# Varying a minibinder against a cyclophilin TM1367-like protein

The target was a cyclophilin TM1367-like domain-containing protein from Nitrososphaerota.

Target sequence: MLMRSLSRIPIRVEFERVGEYQGEFVRFYAPITVQQLLKLLPIEGAAARWDYAIYFQIDLRRGAEREVKQVKAGDILYWPPSQYLVIAYKDAIPPAQMVKVGRLKGDLSKLQNLRPGARVRITKLE

Starting binder sequence: PLSEDERLEKRYEVIEIALEAFGLRAVEMYKAGVELTLDVINDVIEELTKEAFKASGMKSQYDLNLIISEIKYVVKVEWDEFLRFVKEDA

In silico complex, binder last:
Amino acid sequence: MLMRSLSRIPIRVEFERVGEYQGEFVRFYAPITVQQLLKLLPIEGAAARWDYAIYFQIDLRRGAEREVKQVKAGDILYWPPSQYLVIAYKDAIPPAQMVKVGRLKGDLSKLQNLRPGARVRITKLE
Amino acid sequence: PLSEDERLEKRYEVIEIALEAFGLRAVEMYKAGVELTLDVINDVIEELTKEAFKASGMKSQYDLNLIISEIKYVVKVEWDEFLRFVKEDA
């Protein structure tokens, strides 16, 4: 029996004018936060960029369940102070309260060119 | 002592080992006619997680308790899906 389907939830992430990526939410990074993210799917937003990541606001209000001290390219994260979902395309030292919730697969270098306000859409894969 | 990153990775490793062992044990119990209730399954989770944690060399009782609590939470919120996997695999 593969218990992977309980722990890792496959998702598709579409970035306007860049394309689509596959990834997963990973429950054991932050079980309560991930459960709440799953209830919000599909998730959409207008993205902006930091040096190392894209981010957009989501309708989730929750404290930092498990803070991480490093971000790696491909991380999907939640940042409580502004209610951001964050998708990193570079390694970085994050601000406080950053919570890892998943991973995105593929070549993320194209995200460095995402236009301000570009739509991002996240859906559960069946 | 492990760095924060190394501690997180070892924690995830323990969880994966515990989940694999737990899934196999649950199928065996189901085939043996044991009624799978949440209480019964929680006892199995504790047993197998403690074994995986000890084998990993991790020492923190706080980390062990948190890992057990998180696995129990996930199995509880996905109880119907868990039972479906066990019955299909049997």

All structures and outcomes here came from computed models of the complex, not from measurements.

## 1. Y73H

With Y73H, in the binder's third helix, the modelled interface deteriorated sharply relative to the starting design. The tyrosine had packed against target P31 and I32, whereas the variant could not be placed reliably on the target. Histidine is smaller and more polar, so it may cover this nonpolar patch poorly.

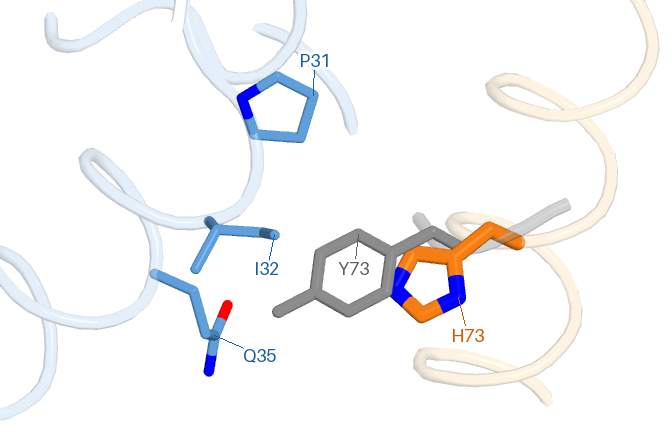
Y73H, with the old side chain in gray, the new one in orange and target P31, I32 and Q35 in blue. Throughout, dashed lines are the polar contacts of just the one model drawn; the text counts only contacts that most of the models share.

## 2. E70Q

E70Q, one helical turn earlier, also made the modelled interface much worse. The glutamate had rested on target F28 and P31 and formed a salt bridge with target R66. Glutamine has nearly the same shape but no charge, which suggests that the charge mattered, although no dependable pose was available to check this.

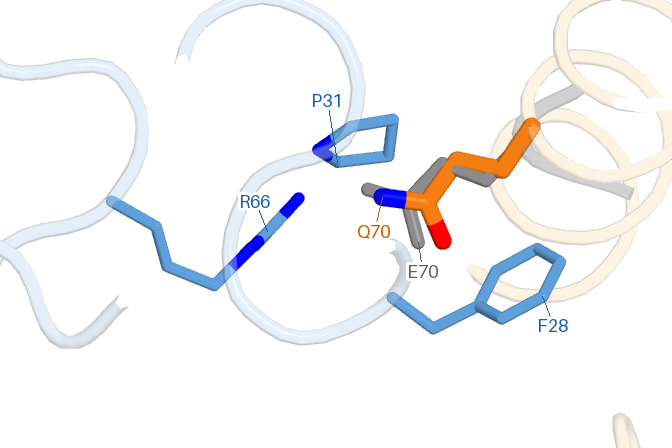
E70Q beside target F28, P31 and R66.

## 3. E70D+F85K

The modelled interface improved with E70D+F85K, both in helix 3, and this variant became the best design so far. Aspartate preserved the packing on target F28 and P31 and the salt bridge to R66. Binder F85 had lain against target S5 and L6, while lysine only grazed L2 and S5. Elsewhere, binder L66 gained contact with target R66, and binder Y73 with target Q35. The shorter acid may have let the helix sit closer, but neither mutation was tested alone, so the credit cannot be assigned.

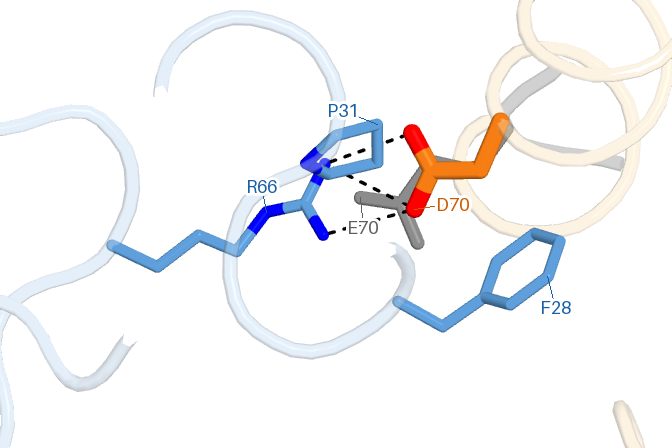
E70D beside target F28, P31 and R66.

## 4. E78M

Adding E78M in helix 3 caused the modelled interface to deteriorate, and it was dropped. Methionine still packed against target L6 and R27, but could not replace the glutamate's salt bridge to that arginine. Contacts along binder helix 1 shifted too, with both gains and losses. Packing alone was probably a poor substitute for the charge pair.

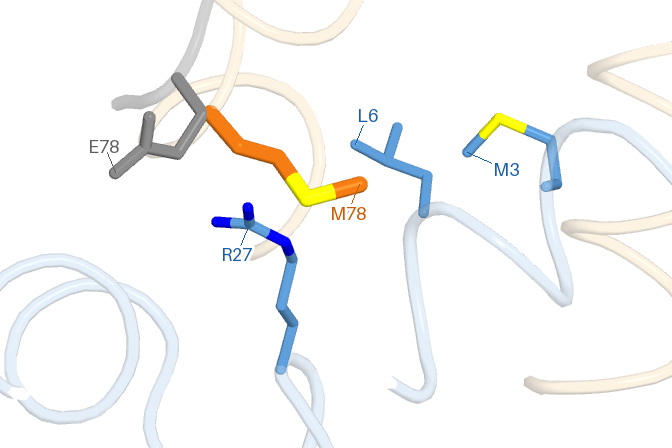
E78M near target M3, L6 and R27, with the old binder laid onto the new pose.

## 5. L24F+Y73P

L24F+Y73P changed helices 1 and 3 together, and the modelled interface deteriorated greatly. Binder L24 had only brushed target M1, and phenylalanine found no consistent partner. Proline at 73 kept the contact with target P31 but lost I32 and Q35. Because proline also tends to distort helices, it is the likelier cause, though the pair does not prove that.

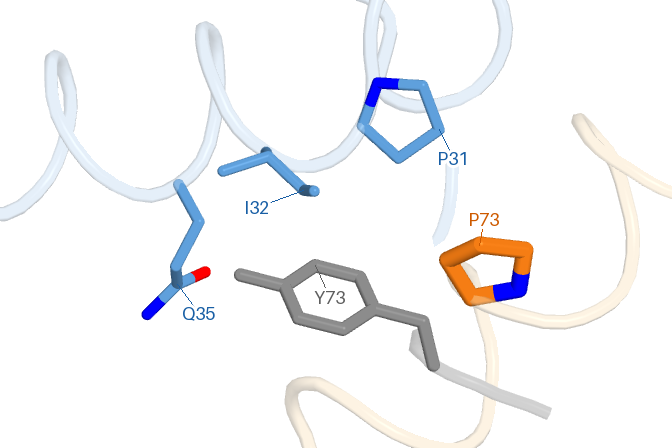
Y73P facing target P31, I32 and Q35.

## 6. D70F

D70F left the modelled interface far worse than in the best design so far. The aspartate had touched target F28 and P31 while pairing with R66; the variant gave no trustworthy pose. A bulky, uncharged ring cannot form that salt bridge and may also have crowded the site.

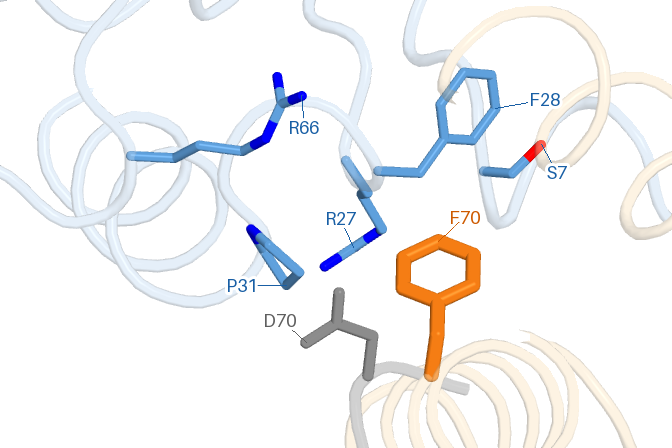
D70F among target S7, R27, F28, P31 and R66.

## 7. F22V

F22V, in helix 1, improved the modelled interface and was carried forward with E70D+F85K. The phenylalanine had leaned on target M3, whereas valine made no lasting contact. The gains appeared elsewhere: binder E20 packed against target L2 and hydrogen-bonded to the backbone of M3, and binder V74 reached target L6. Removing the ring plausibly gave the target's N-terminal segment room to settle against the binder.

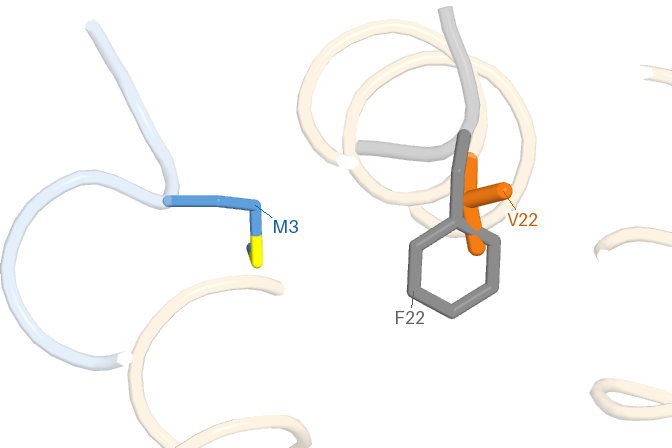
F22V next to target M3.

## 8. E81K

After the charge reversal E81K in helix 3, the modelled interface deteriorated severely. The glutamate had hydrogen-bonded to target S5 and packed against L6. Lysine lost both interactions and put a positive charge near target R27, so repulsion is a reasonable explanation. Binder E20 also lost its hold on target M1 and L2.

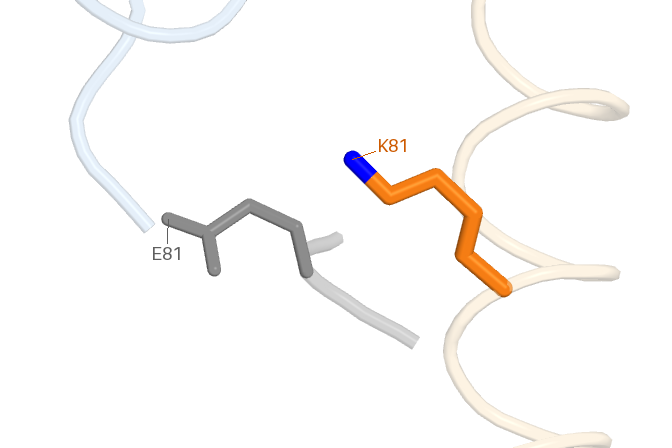
E81K, with the old binder laid onto the new pose and no target residue near enough to draw.

## 9. D70L

A large deterioration of the modelled interface followed D70L. Leucine retained the packing on target F28 and P31, but the salt bridge to R66 disappeared, as did the contacts of binder I71 with target F28 and binder V77 with target Q35. Glutamine, phenylalanine and leucine differ in shape and polarity, yet all fared badly here, pointing to the missing negative charge as the shared cause.

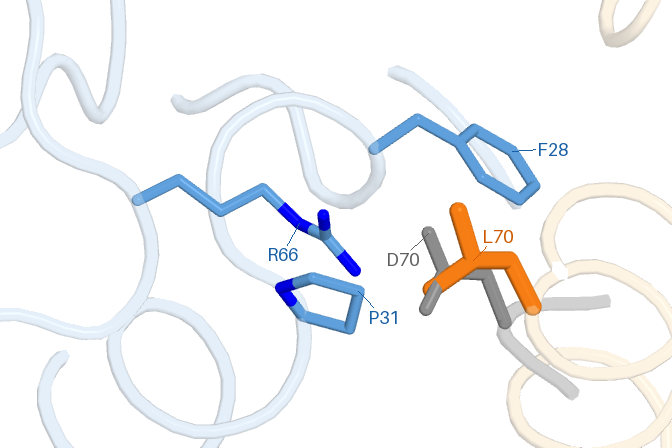
D70L beside target F28, P31 and R66.

## 10. D89E

D89E, at the end of helix 3, left the modelled interface essentially unchanged and was not kept. Both acids packed against target L2, so the extra methylene group apparently offered nothing new.

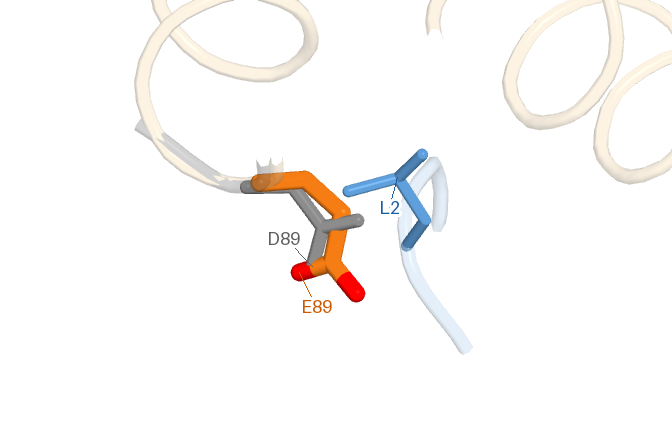
D89E next to target L2.

## 11. L66Q+Y73F

The modelled interface held steady with L66Q+Y73F in helix 3, and the best design so far stayed as it was. Binder L66 had packed against target R66, which glutamine only skimmed. Phenylalanine at 73 covered target P31 and I32 as tyrosine had, and also touched Q35. Set beside histidine and proline, this suggests that the site needs a large, mostly nonpolar ring more than a hydroxyl, although the two mutations could have offset each other.

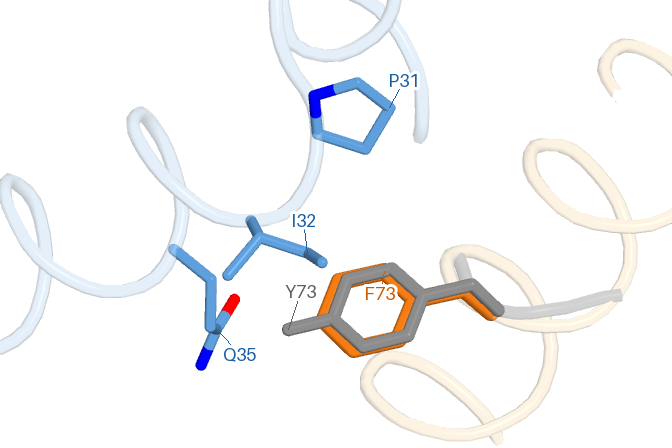
Y73F facing target P31, I32 and Q35.

## 12. Y12V

With Y12V in helix 1, the modelled interface improved greatly, giving a new best design so far. Valine packed against target F28 and Y29, just as tyrosine had. Further along the helix, binder D5 gained packing on target V68 and K69 and a hydrogen bond to the K69 backbone. The smaller side chain probably let this end of helix 1 approach the target. That apparently outweighed losses in helix 3, where binder I71, V74 and E81 gave up interactions with target F28, L6 and S5, respectively.

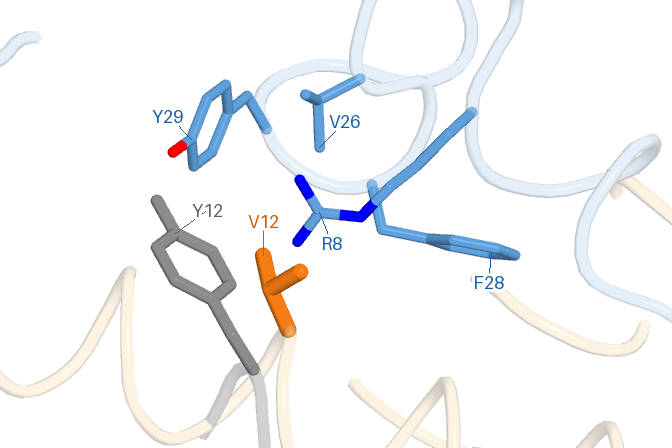
Y12V among target R8, V26, F28 and Y29.

## 13. V12F

V12F put a ring back at this position, and the modelled interface deteriorated steeply. Phenylalanine still touched target F28 and Y29, but its neighbors suffered: binder D5 lost its packing on target V68, while binder L8 and E9 lost, respectively, their packing and hydrogen bond with target Y29. Both aromatic residues fared much worse than valine, so bulk seems to have been the problem, rather than tyrosine's hydroxyl.

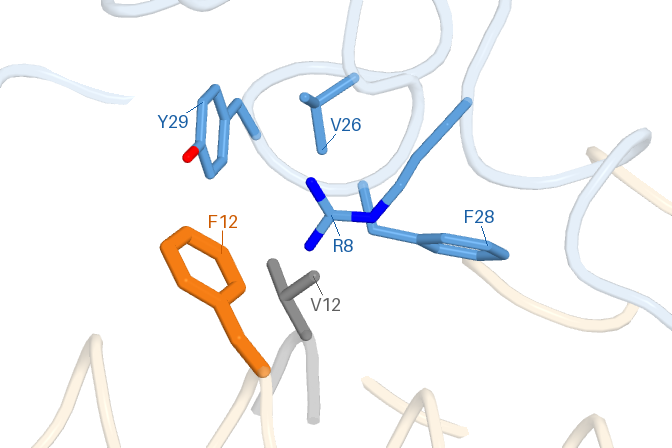
V12F among target R8, V26, F28 and Y29.

## 14. D5E

The modelled interface deteriorated with D5E, near the start of helix 1, so aspartate stayed. Both acids hydrogen-bonded to the backbone of target K69 and Q70, but glutamate packed against Q70 in place of V68 and K69. Binder L8 gained contact with target K100, while binder E20 lost target M1. The shorter acid may hold this target loop more snugly.

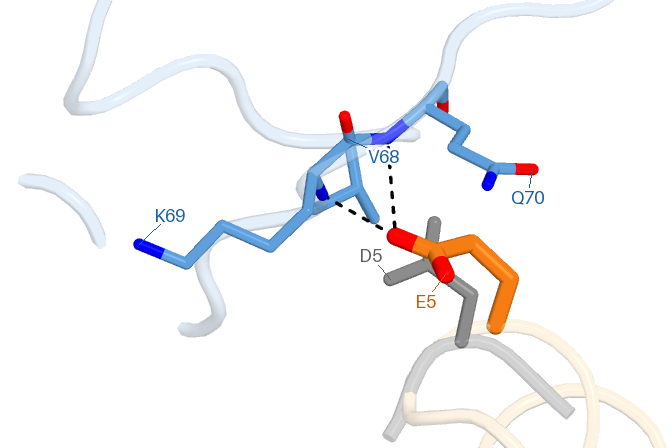
D5E alongside target V68, K69 and Q70.

## 15. L8M

L8M, in helix 1, made no appreciable difference to the modelled interface and was not adopted. Methionine kept leucine's contact with target Y29 and also reached V68. Either nonpolar side chain seemed adequate, and the added contact brought no clear benefit.

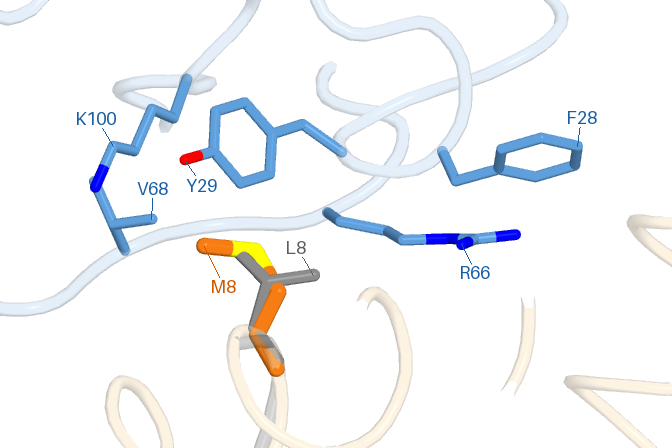
L8M among target F28, Y29, R66, V68 and K100.

## 16. E16A

With E16A, also in helix 1, the modelled interface stayed about the same, and glutamate was retained. It had packed against and hydrogen-bonded to target S7 and formed a salt bridge with R8, whereas alanine merely brushed target M1. The contacts do not explain why losing these interactions cost so little.

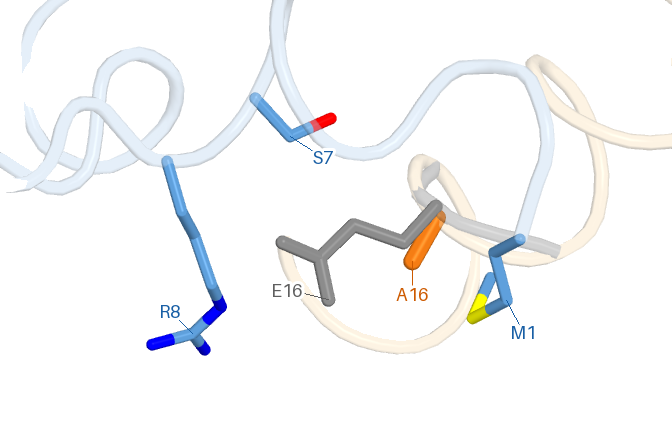
E16A near target M1, S7 and R8.

## The best design and what the target favors

The best design overall was variant 12, carrying Y12V+F22V+E70D+F85K. Its interface was confidently predicted and far better than the one modelled for the starting design.

Final binder sequence: PLSEDERLEKRVEVIEIALEAVGLRAVEMYKAGVELTLDVINDVIEELTKEAFKASGMKSQYDLNLIISDIKYVVKVEWDEFLRKVKEDA

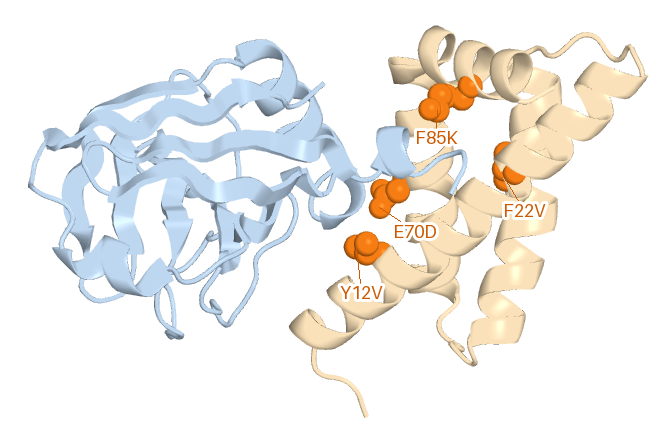
The final complex, with the target in pale blue, the binder in pale orange and the side chains that differ from the start as orange spheres.

The predictions favor a binder whose helices 1 and 3 cover target F28, Y29, P31 and I32 with nonpolar side chains. Binder L8, V12, I15, L19, Y73 and V74 supplied this packing, although I15, L19 and V74 were never varied. Position 73 appears to need tyrosine or perhaps phenylalanine. At positions 12 and 22, the smaller valine is preferred to an aromatic ring, probably because it lets neighboring residues reach the target.

Around that patch, the models favor acids: binder position 70 paired with target R66, binder E78 paired with target R27, and a short aspartate at binder position 5 against the backbone of target K69 and Q70. Binder positions 8, 16 and 89 tolerated the substitutions tried, so not every modelled salt bridge is essential.

For predicted binding, the changes to avoid are neutralizing binder position 70 or 78, placing a positive charge at 81 near target R27, putting histidine or proline at 73, lengthening the acid at 5, and filling 12 or 22 with a bulky ring.